The target was a TetR family transcriptional regulator from Nocardiopsaceae.

Target sequence: MARTKEFDPQRVLESAMGVFWRKGYEGTSAQDLCDATGLGRSSLYNAFDGKHDLFLRALKLYVQRFTQHNIELISGDGSIRERVGTLLWDVVEQERSSASPGCFAVNSAMERARTDPDVAAVVERDRAAVVDALHQALRTAQAEGEIAPDADPLALARFLHSTIGSLRLLGRTPSGRAAMPDVVATTLAAL

Starting minibinder sequence: GRKFKSYSDFSRAFYRFLFRRNKGKLSDAQIAEVMVDFMDYMDSDDEDDYEKLRKKLKFISDEDLDEYMKEFKEHRDEYKKQQAQ

All structures and binding effects described here were computed rather than measured, and they may be mistaken.

Introducing R to H at position 20 into the binder left its predicted affinity for the target essentially unchanged. In the starting design, which served as the first parent, R20 on helix 1 lay against the target's E82 and formed a salt bridge with it. Histidine stayed against E82 and offered a hydrogen bond instead, apparently an adequate substitute. With no clear gain, the edit was not kept.

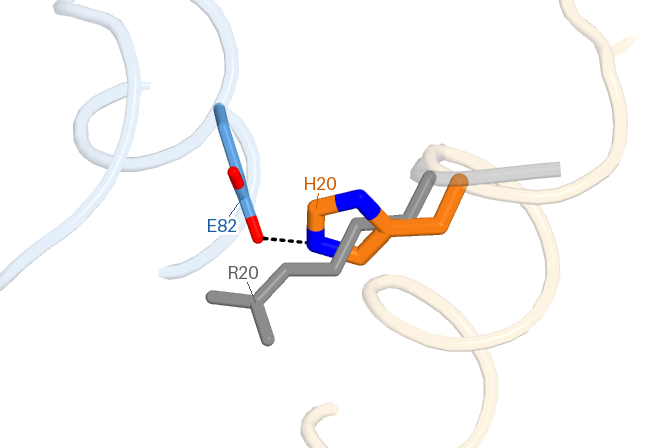
R to H at position 20 is shown with the old side chain in gray, the new one in orange and the target's E82 in blue. Throughout, dashed lines are the polar contacts of just the one model drawn; the description keeps to bonds found in a majority of the models.

Introduced into the binder, D to R at position 28 gave a predicted affinity that was severely compromised. The parent's D28, on helix 2, made a salt bridge with the target's R81, rested against A185 and hydrogen-bonded to the backbone of A189. Arginine reached the target's L188 and A189 but gave up those polar interactions and brought a positive charge close to R81. Turning an attraction into a repulsion was the likely cause, and the edit was discarded.

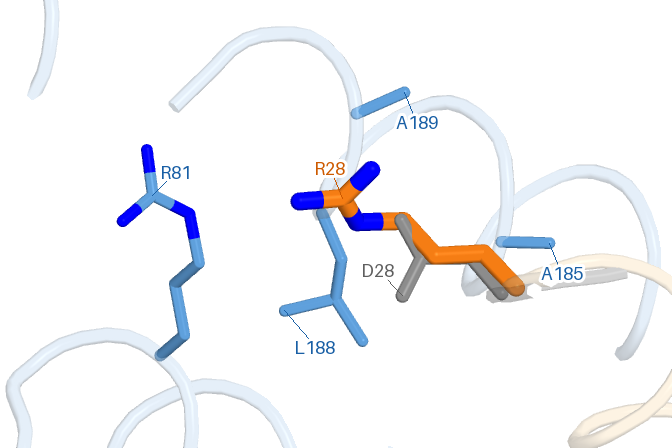
D to R at position 28 is shown with target residues R81, A185, L188 and A189.

Judging by the prediction, S to Y at position 8 probably left the binder holding the target about as tightly as the parent did. S8, in a binder loop, had hydrogen-bonded to the target's D90, whereas tyrosine found no lasting partner. Elsewhere, the binder's R16 gained contact with the target's T86. Either the hydrogen bond mattered little or the new contact offset its loss. The parent was retained.

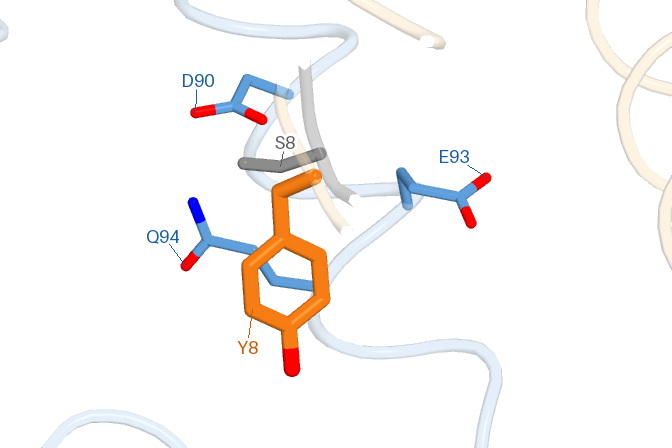
S to Y at position 8 is shown with target residues D90, E93 and Q94.

Put simply, D to H at position 28 made the modelled binder stick to the target much as before. Histidine lost the salt bridge to the target's R81 and the hydrogen bond to A189, but lay against A185, L188 and A189. The salt bridge therefore appeared replaceable: histidine, being mostly neutral, could presumably cover this nonpolar patch without the repulsion that arginine brought. D28 stayed in place.

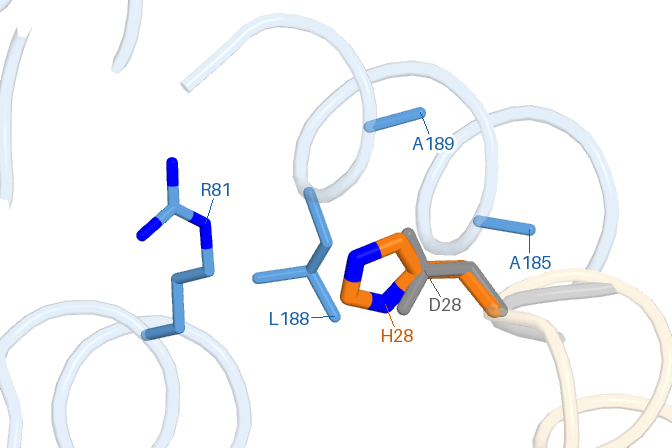
D to H at position 28 is shown with target residues R81, A185, L188 and A189.

As a result of A to F at position 32, computed affinity held roughly steady. On binder helix 2, A32 touched the target's W89 and P181, and phenylalanine extended that reach to L88, V92 and V184. Contacts along binder helix 1 shifted as well. S8 gained a hydrogen bond to the target's E93, S11 switched from E93 to W89, R16 bonded to the backbone of the target's D77, and Y15 lost touch with the target's E82. These rearrangements may have cancelled any benefit of the added hydrophobic contact, and the edit was not adopted.

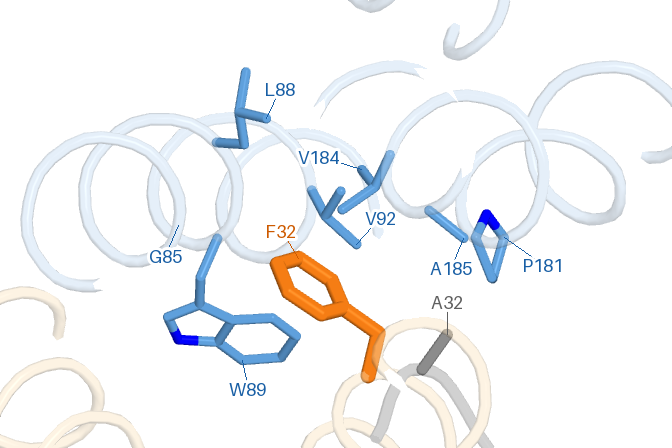
A to F at position 32 is shown with target residues including L88, W89, V92, P181 and V184.

In the next design, Y to R at position 15 seemed to diminish predicted affinity greatly. From helix 1, the parent's Y15 spread across the target's E82, G85, T86 and W89, of which arginine retained only W89. The binder's R16 also lost its salt bridge to the target's E82, while its F19 and R20 lost packing against the target's R81 and E82, respectively. The broad aromatic ring probably seated this stretch of helix in a way that a flexible, charged chain could not. Tyrosine was retained.

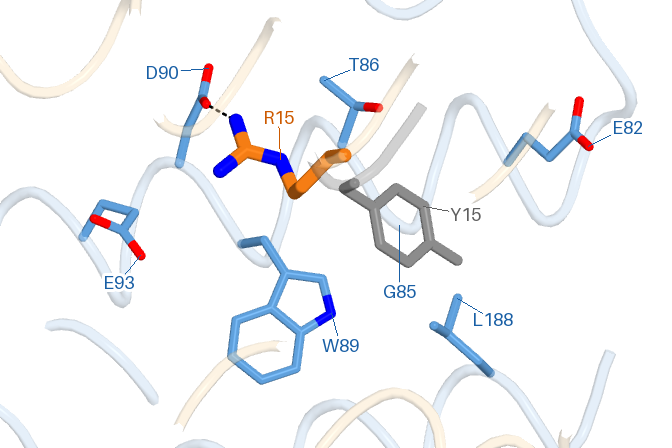
Y to R at position 15 is shown with target residues including E82, G85, T86 and W89.

Introducing F to K at position 19 into the binder sharply decreased its predicted affinity. F19, a turn beyond Y15 on binder helix 1, had rested against the target's R81 and E82. The lysine design could not be placed reliably on the target, so its contacts were unknown. One plausible reading was that this site needed a ring to cover the hydrocarbon portions of those charged residues. The edit was dropped.

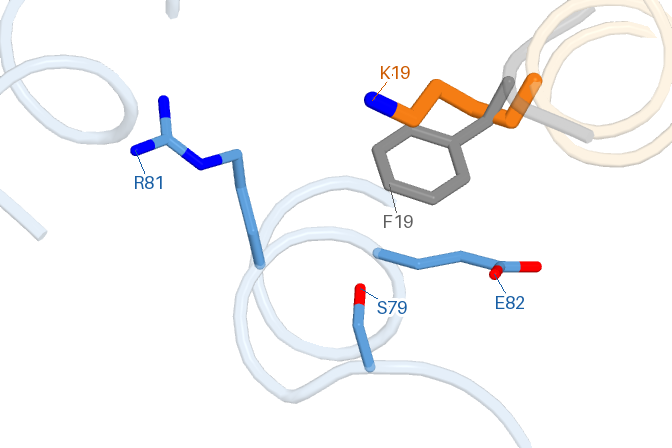
F to K at position 19 is shown with target residues S79, R81 and E82.

Introduced into the binder, D to E at position 43 gave a computed affinity that was largely conserved. From this position on helix 2, either acid formed a salt bridge with the target's R96, whose flexible side chain could presumably accommodate the extra length of glutamate. The parent kept D43.

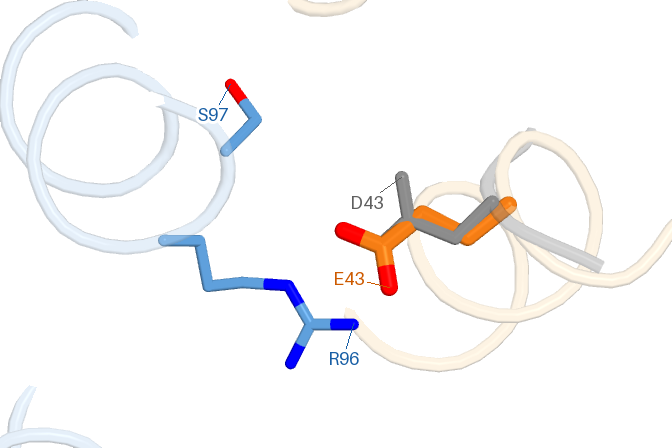
D to E at position 43 is shown with target residues R96 and S97.

According to the prediction, R to S at position 12 probably left the binder gripping the target more tightly. R12, on binder helix 1, had hydrogen-bonded to the target's H69, lain against T86 and D90, and formed a salt bridge with D90. Serine kept only the contact with T86, which the binder's R16 now touched too. The contacts alone did not explain the gain, although a small side chain may have relieved crowding or avoided the cost of immobilizing a long arginine. This design became the parent.

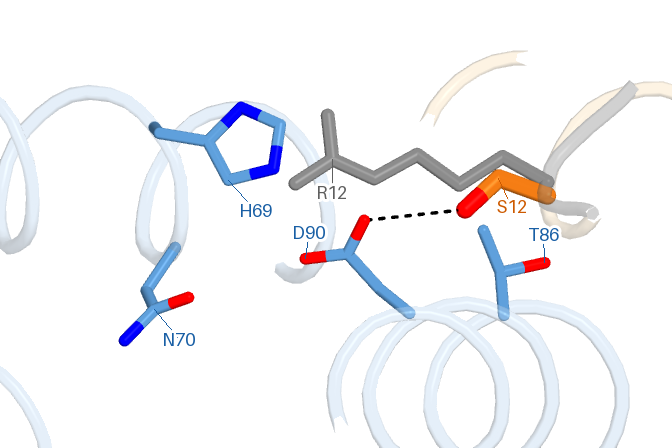
R to S at position 12 is shown with target residues H69, N70, T86 and D90.

In short, Y to L at position 7 was predicted to make the binder stick about as well as its new parent. In that parent, the loop residue Y7 had no persistent contact with the target, and leucine only grazed the target's E93 and S97. Little appeared to be gained or lost, and the edit was set aside.

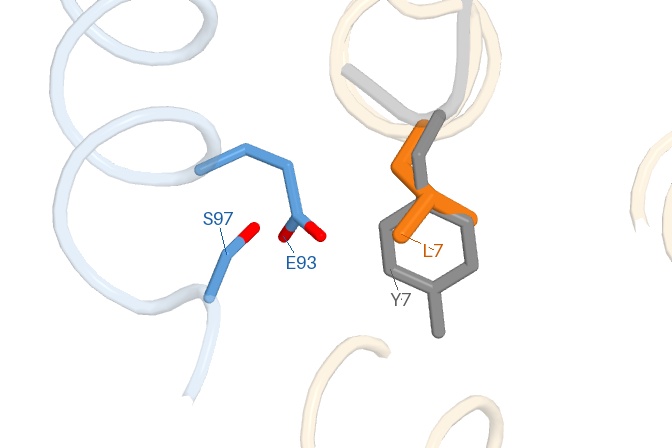
Y to L at position 7 is shown with target residues E93 and S97.

Following Y to I at position 79, expected affinity held near the parent's level. This position lay on binder helix 4, where neither side chain engaged the target in a sustained way, which probably accounted for the indifference. Y79 was retained.

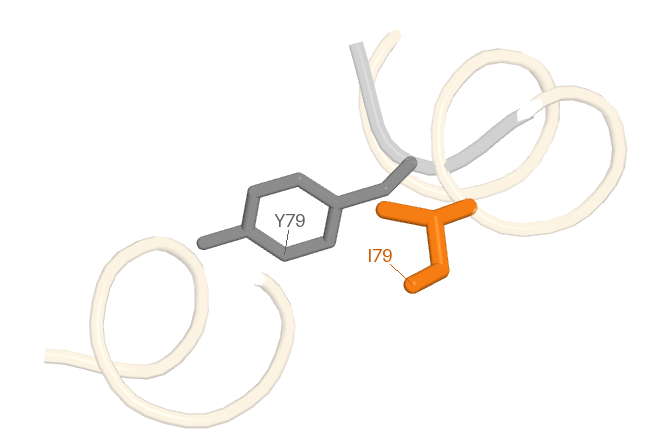
Y to I at position 79 is shown with no target residue near enough to draw.

The edit S to A at position 11 seemed to enhance modelled affinity. On binder helix 1, S11 had touched the target's E93 and hydrogen-bonded to it. Alanine remained against E93, and hydrogen bonds to that residue now came from the binder's backbone, at both A11 and F10. Backbone NH groups near the start of a helix are good partners for a carboxylate, and removing the hydroxyl may have let E93 reach them. Alanine's preference for helices could also have helped. The edit was carried forward alongside S12 in a new parent.

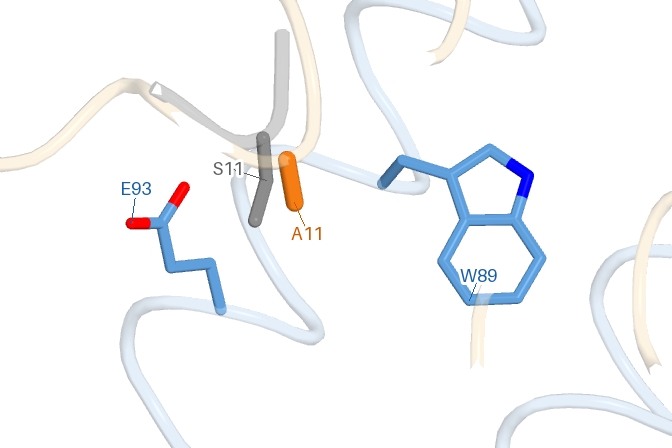
S to A at position 11 is shown with target residues W89 and E93.

Introducing Y to K at position 68 into the binder left its predicted affinity about the same. Neither residue at this helix 4 position made lasting contact with the target. A hydrogen bond from the backbone of the binder's M39 to the target's R96 disappeared, at no evident cost. The edit was not kept.

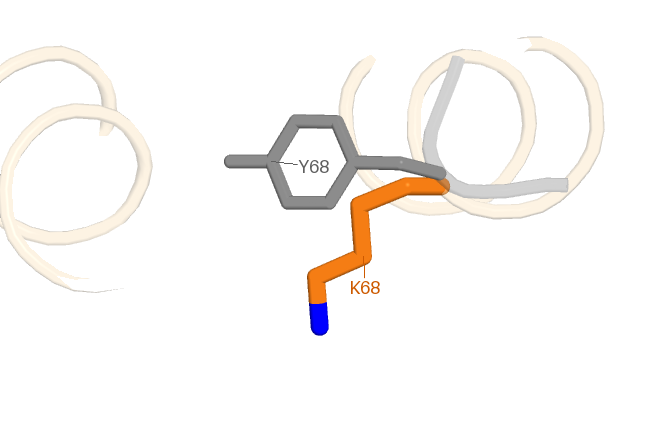
Y to K at position 68 is shown with no target residue close enough to appear.

Introduced into the binder, S to Y at position 12 gave a computed affinity far below the parent's. S12 in this parent touched the target's T86 and D90, and so did tyrosine. The backbone hydrogen bond from the binder's M39 to the target's R96 vanished again, but the previous design had tolerated that loss, so the contacts offered no clear explanation. Since serine had outperformed both arginine and tyrosine, the simplest inference was that bulk suited this position poorly. Serine stayed.

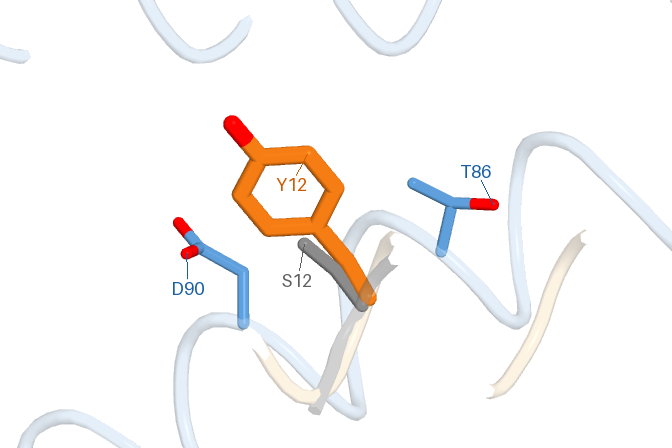
S to Y at position 12 is shown with target residues T86 and D90.

As modelled, F to W at position 17 probably left the binder attached about as tightly as before. Although position 17 belonged to helix 1, neither ring made consistent contact with the target. The bond between the backbone of the binder's M39 and the target's R96 was lost here too, with little apparent effect. The parent was left as it was.

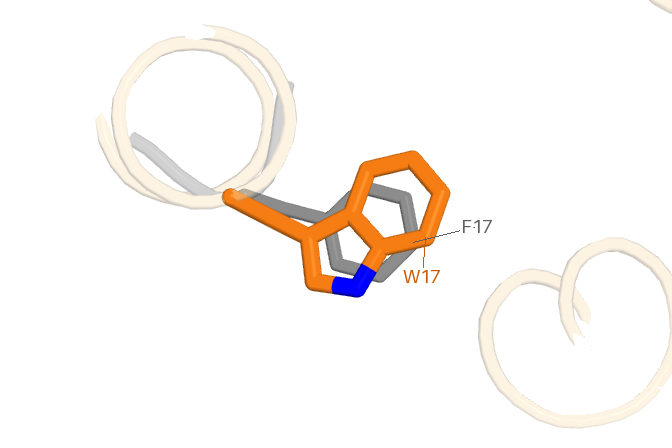
F to W at position 17 is shown with no target residue within drawing distance.

The best design overall combined R to S at position 12 with S to A at position 11. It was predicted to bind far better than the starting design, and its interface was modelled with confidence.

Final sequence: GRKFKSYSDFASAFYRFLFRRNKGKLSDAQIAEVMVDFMDYMDSDDEDDYEKLRKKLKFISDEDLDEYMKEFKEHRDEYKKQQAQ

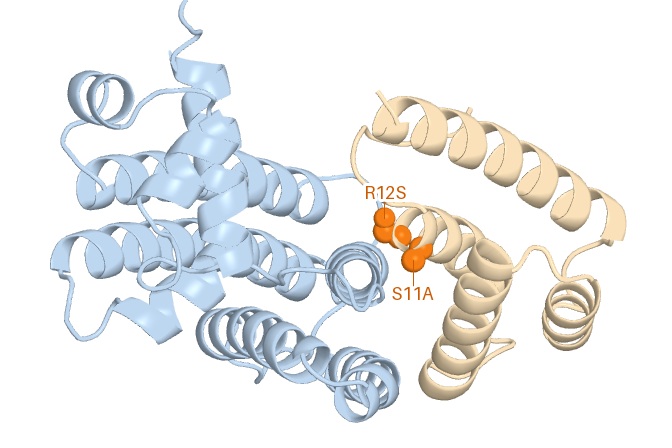
The final complex is shown with the target in pale blue, the binder in pale orange and the edited side chains, A11 and S12, as orange spheres.

Taken together, the predictions favored a binder that met this target with helices 1 and 2. On helix 1, they favored aromatic side chains at positions 15 and 19, covering the target's R81, E82, G85, T86 and W89. They also favored small residues just before them: serine at position 12, facing the target's T86 and D90, and alanine at position 11, where the backbone bonded to the target's E93. Position 20 accepted arginine or histidine opposite the target's E82.

On helix 2, position 28 accepted aspartate or histidine near the target's R81, position 32 a small or large hydrophobic residue against its W89, and position 43 either acid opposite its R96. The binder's M35, V36 and M39 added nonpolar contact around the target's W89, V92 and P181, and the binder's D40 paired with the target's R96, although these positions were never varied. The predictions argued against a positively charged side chain at position 15, 19 or 28 and against bulk at position 12, and they showed no clear benefit from the edits tried in the loop or away from the interface.